A phenylalanine on a helix, with tyrosines and arginines for neighbours, is the landmark of this site. The target is a polymerase beta nucleotidyltransferase domain-containing protein from Candidatus Gottesmanbacteria, possibly one domain of it, and the design is a 69-residue minibinder.

Target sequence: MDVDQYKQSIRDFFNIEPVEAVYLYGSEAIGTPNNQSDIDIAVLFRNGINPKRRFDLRLNYIGFFSRLLGRNDVEVIDLDAVSLALQYSAVGPRKILFEKKGGNRRTRFEAEVLSRYFDYRYYIRQNSLRGLSSMVKGF

Starting binder: MTVEEFKRRMDEIGADESLSIDEKKDEVAEAFYRFRRDQKEAGGSDPAINSPEVSDAAFRLLQRLPPQQ

The two are predicted to dock like this:
Amino acid sequence: MDVDQYKQSIRDFFNIEPVEAVYLYGSEAIGTPNNQSDIDIAVLFRNGINPKRRFDLRLNYIGFFSRLLGRNDVEVIDLDAVSLALQYSAVGPRKILFEKKGGNRRTRFEAEVLSRYFDYRYYIRQNSLRGLSSMVKGF
Amino acid sequence: MTVEEFKRRMDEIGADESLSIDEKKDEVAEAFYRFRRDQKEAGGSDPAINSPEVSDAAFRLLQRLPPQQ
């Protein structure tokens, strides 16, 4: 998918939304789409938006992208409501469709995801090298 | 470890053909751990906030690695 042609429309829509960043992820972001690939979108909301509001906004954004792209296979996830594994896979390609100017929420979120992911990976590595007894010692 | 040293380390890890994909991921995690520790010892209160360039460098390497098998 060539998102450059939609860039202005995406910016105009999200400038007034309570959204700090919008990502493209999955097979479209890494350049390996197949004929059954969905369009995977991830949204990072402004702090302080309650879960019900974020859910409603997420549905609205599915509609926006579906109309914009002429597609019915668009998925939108709320980065504040998904697992670390999905957060990591969503922000890892670094394909940013929108970023609100004047803030640092996106870069802080990404750094936090990396920190949590590397803590998890470091923990798994230490557990594999030293067994379970080393794991419980500091608890 | 400085930001520039961390960025150089990411380049070294990416170029090292003797490392498996998992070993490269482990090396990135180790470098990130050392960077955070060194920044804390230097008096930083939030290493992740103080080093967006570090996060950028790590993500750029990690996203270029082939899918894990």

Every structure here is modelled, and every verdict on binding is computed rather than measured. Each mutant is made from, and compared with, the reference, meaning the best design so far.

What happens when L62Y puts an aromatic ring on binder helix 3?

Prediction: L62Y is expected to hurt. Tyrosine is bulkier and more polar than leucine, but neither version of the binder can be placed reliably on the target, so no contacts explain the result. The starting design remains the reference.

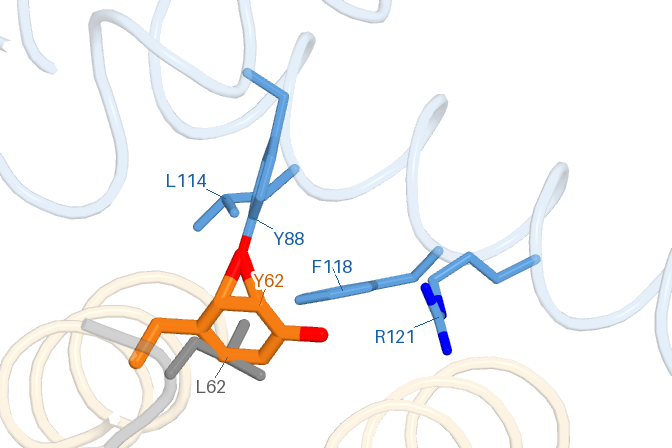
L62Y with target Y88, L114, F118 and R121; in close-ups the old side chain is gray, the new one orange and target residues blue. Each close-up shows one of several predicted models, with close polar atoms joined by dashes; the text follows the consensus of the predictions, so the two can differ.

How does the binder fare with D26Q, on helix 2?

Prediction: D26Q is a predicted loss. The edit exchanges a negative charge for a longer, neutral amide. The binding mode is uncertain both before and after, and the edit is dropped.

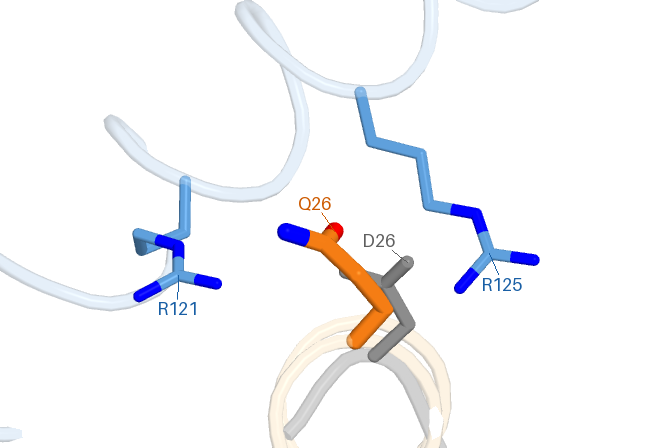
D26Q with target R121 and R125.

What comes of pairing R36A on helix 2 with S55D on helix 3?

Prediction: The pair is predicted to be harmful. Both edits make the binder more negative, but there is still no dependable model of the complex, and their effects cannot be separated. Neither is kept.

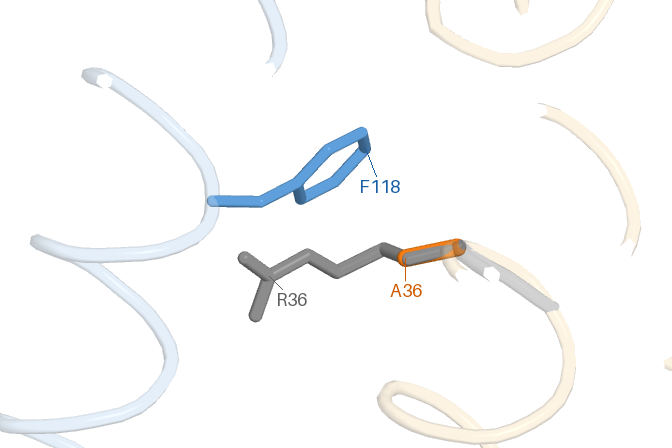
R36A with target F118, the old binder laid onto the new pose.

What does D26W do on helix 2?

Prediction: D26W is expected to hurt. The binder's placement stays unresolved, and the edit is discarded. Both an amide and a large ring fare worse than aspartate, which suggests that the negative charge is useful here.

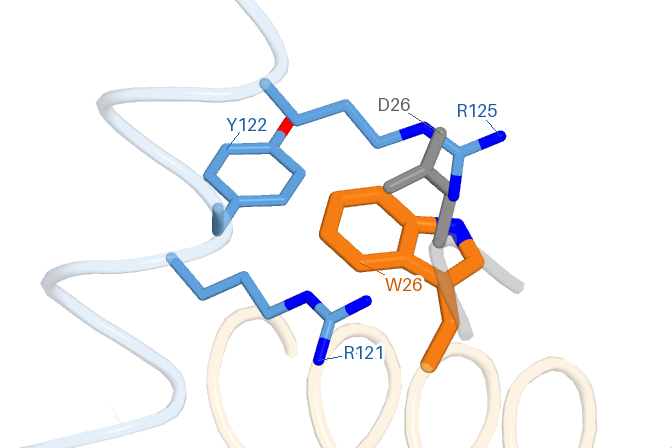
D26W with target R121, Y122 and R125.

What follows from Y33F on helix 2 together with Q63F on helix 3?

Prediction: Together they bring a large predicted gain and become the reference. For the first time, the binder settles into a well-defined position. Its F33 lies against target S115 and F118, while its F63 rests on target Y88, G92 and P93. Each edit removes a polar group, which plausibly makes burial against these rings and small residues easier. Neither is tested alone, so they share the credit.

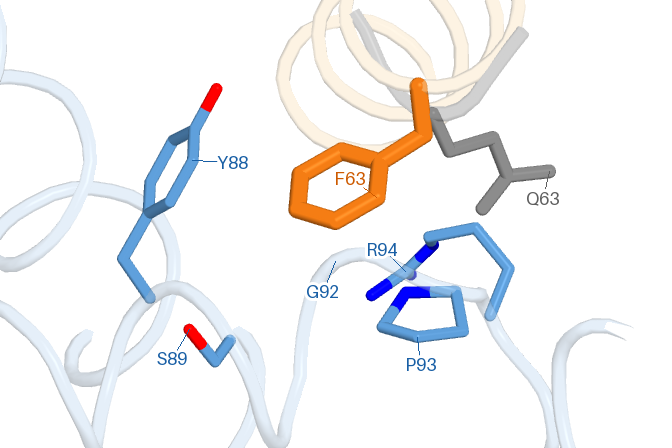
Q63F with target Y88, S89, G92, P93 and R94.

What is the effect of A29G, which removes a methyl group from helix 2?

Prediction: A29G is expected to help, and it is carried forward. Alanine presses against target F118, whereas glycine only grazes it, and binder A58 now meets target L114. Glycine usually costs a helix some stability, but here the extra room may let the binder sit more snugly around F118.

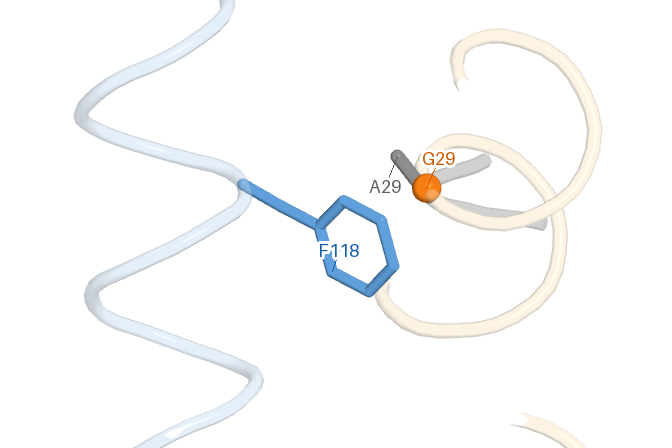
A29G with target F118.

How does F63T, on helix 3, change the picture?

Prediction: The result is a predicted loss. Binder F63 spans target Y88, S89, G92 and P93, while threonine reaches only G92. A broad ring seems to cover this patch in a way that a short, branched side chain cannot, and F63 stays.

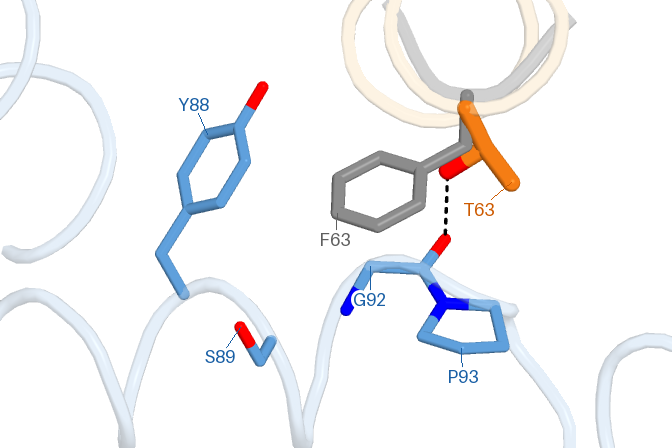
F63T with target Y88, S89, G92 and P93.

What happens when helix 3 takes both S55L and R60E?

Prediction: This mutant is predicted to be helpful and becomes the reference. Serine at binder position 55 only brushes target E110, A111 and L114; leucine nestles against T107, E110 and A111. Binder R60 leans on target R94, whereas E60 hardly reaches it. Elsewhere, binder D46 picks up target R108, and binder A58 loses target L114. Fuller packing and relief of repulsion between arginines are both plausible reasons, but neither edit is isolated.

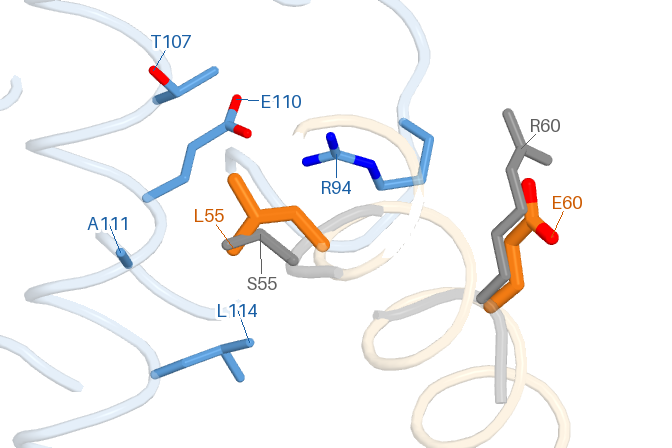
S55L and R60E with target R94, T107, E110, A111 and L114.

What if F32R on helix 2 is combined with L55D on helix 3?

Prediction: The combination is expected to hurt badly and is rejected. Binder F32 sits among target A111, L114, S115 and F118. Arginine keeps L114 and F118 and hydrogen-bonds to the backbone of A111, while aspartate at position 55 trades the leucine's partners for target L114. The whole binder shifts, its F33 leaving target S115 and F118 and its D46 slipping off target R108. Burying charges on this largely nonpolar surface is probably costly, though each edit's share is unknown.

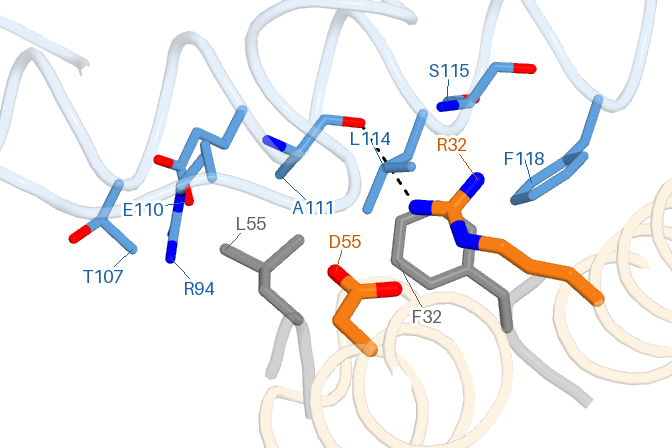
F32R and L55D with target R94, T107, E110, A111, L114, S115 and F118.

Does K25Q, on helix 2, make a difference?

Prediction: K25Q is predicted to be harmless, with no real gain. Binder K25 lies against target R121, close to a like charge. Glutamine keeps that contact without the charge, and both touches and hydrogen-bonds to target Y117. However, binder L62 loses Y117, so the changes may cancel. The reference keeps K25.

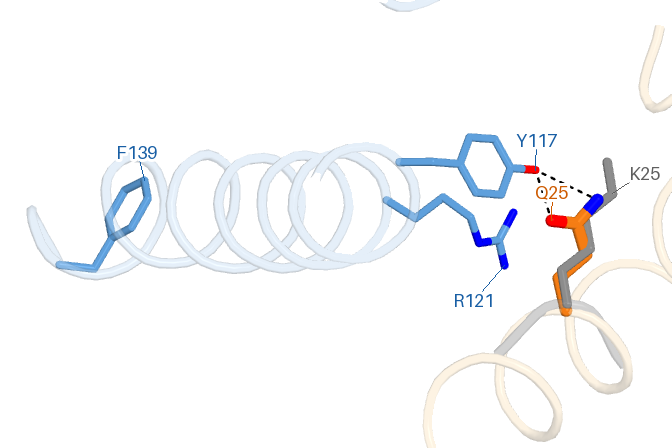
K25Q with target Y117, R121 and F139.

What does P47A do in a binder loop?

Prediction: Little change is expected. Proline only skims target N104, and alanine makes no lasting contact with the target, so there seems to be little at stake. The edit is not adopted.

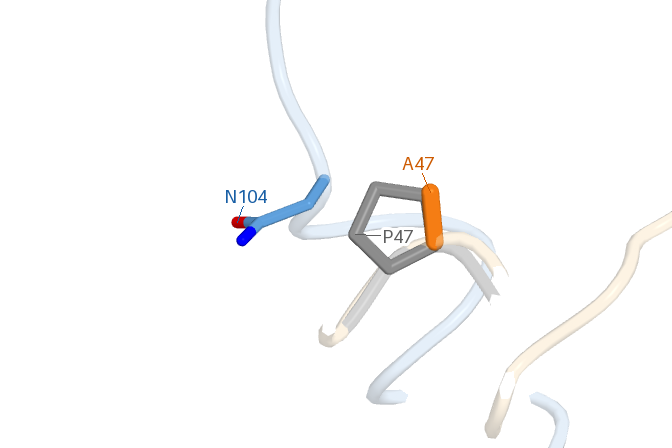
P47A with target N104.

How does the longer side chain of V28M fare on helix 2?

Prediction: V28M is a predicted loss. Valine and methionine both lie against target F118, so the differences arise elsewhere. Binder R36 gains a hydrogen bond to target S115, the backbone of binder N50 gains one to target T107, and binder A58 meets target L114. Meanwhile, binder F32, F33 and D46 lose their packing against target A111, S115 and R108, respectively. The longer chain may disturb the fit by more than the new contacts repay. V28 stays.

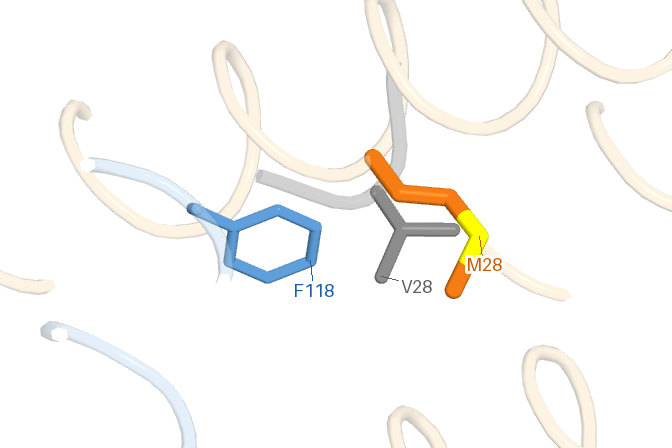
V28M with target F118.

What about two loop edits at once, S20T and P47A?

Prediction: The pair is predicted to be neutral. Binder position 20 has no persistent target partner as either serine or threonine, and P47A again gives up only a glancing contact with target N104. The reference is unchanged.

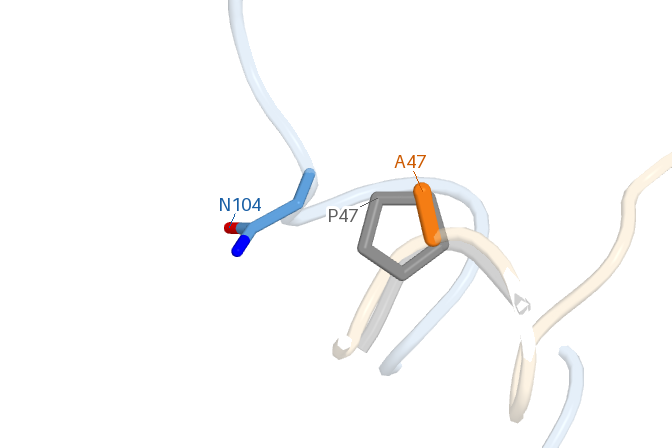
P47A, from the paired edits, with target N104.

What happens when P47H places a histidine in the loop?

Prediction: P47H is expected neither to help nor to hurt. Like alanine, histidine finds no stable hold on the target, which suggests that this position contributes little to the interface. Proline is retained.

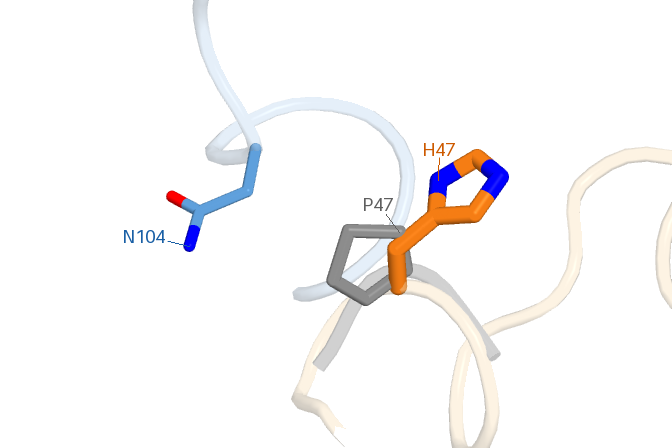
P47H with target N104.

What results from K25Q on helix 2 alongside D56Q on helix 3?

Prediction: This is a large predicted loss, and neither edit is kept. Binder Q25 again hydrogen-bonds to target Y117. At position 56, a salt bridge to target R94 gives way to a hydrogen bond and packing. Binder R36 gains a hydrogen bond to target S115, but binder F33, D46 and L62 lose packing against target S115, R108 and Y117, respectively. Since K25Q alone is neutral, the missing salt bridge is the likelier cause, although the edits could interact.

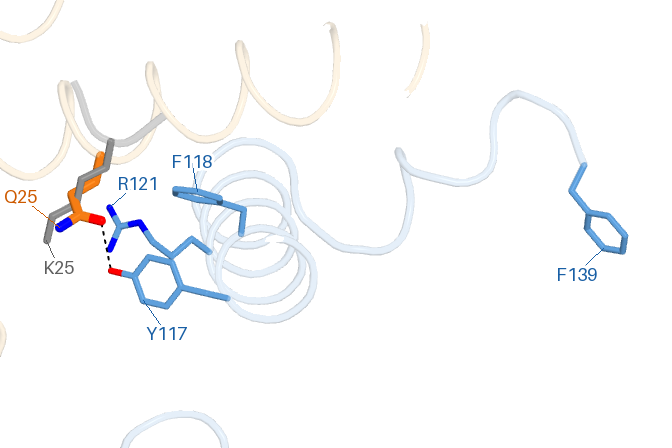
K25Q with target Y117, F118, R121 and F139.

How does D56W, on helix 3, affect the design?

Prediction: D56W is predicted to be very harmful and is rejected. Tryptophan gives up the salt bridge and scarcely meets target R94. Binder R36 again bonds to target S115, but binder F33 loses S115, and binder D46 loses both its packing and its salt bridge with target R108. Both mutants that remove the charge at position 56 fare much worse, which suggests that neither an amide nor bulk can replace it.

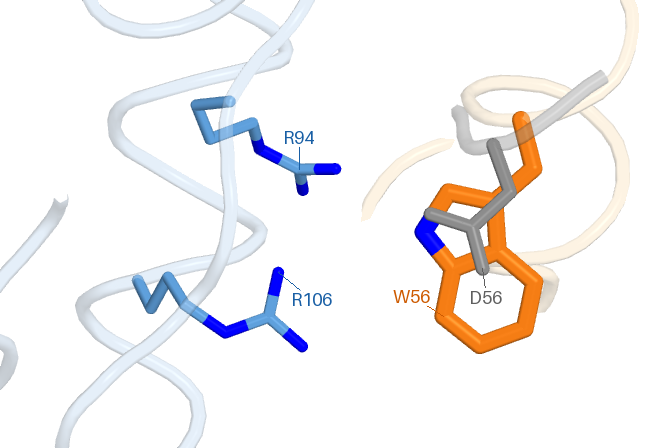
D56W with target R94 and R106.

The best design overall is the reference carrying A29G, Y33F, S55L, R60E and Q63F. It represents a large predicted gain over the start, and its interface is modelled with confidence.

Final binder: MTVEEFKRRMDEIGADESLSIDEKKDEVGEAFFRFRRDQKEAGGSDPAINSPEVLDAAFELLFRLPPQQ

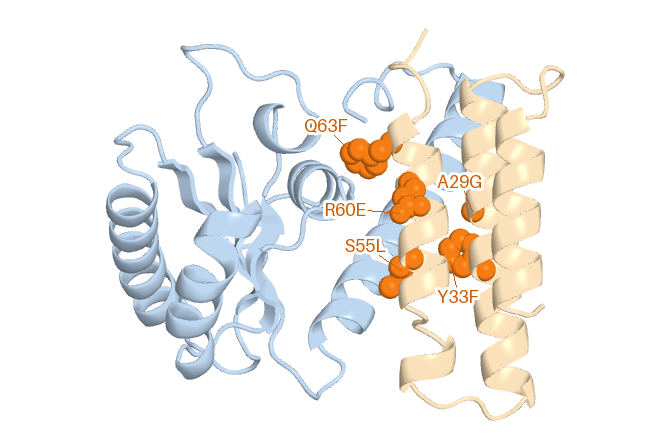
The whole final complex, with the target pale blue, the binder pale orange and side chains that differ from the start as orange spheres.

Against this target, the predictions favor a nonpolar core supplied by binder helices 2 and 3. Binder V28, F32, F33 and L62 gather around target F118, with a space-saving glycine preferred to alanine at position 29. The rings of binder F59 and F63 cover the patch around target Y88 and G92. Binder L55 meets target T107, E110 and A111, with binder N50 and P52 adding contacts nearby. The gains involving F33, L55 and E60 come only from paired edits, so their individual worth is less certain.

Around that core, the predictions favor acidic side chains facing the target's arginines. Binder D56 pairs with R94, D46 with R108, D22 with R121, and D26 with both R121 and R125, which may explain the early losses at position 26. Binder positions 20, 25 and 47 tolerate the substitutions tried without a predicted benefit. The changes to avoid are removing the charge at 26 or 56, shrinking the ring at 63 to threonine, lengthening V28 to methionine, placing charges at 32 and 55 together and, on evidence from the starting design only, putting tyrosine at 62.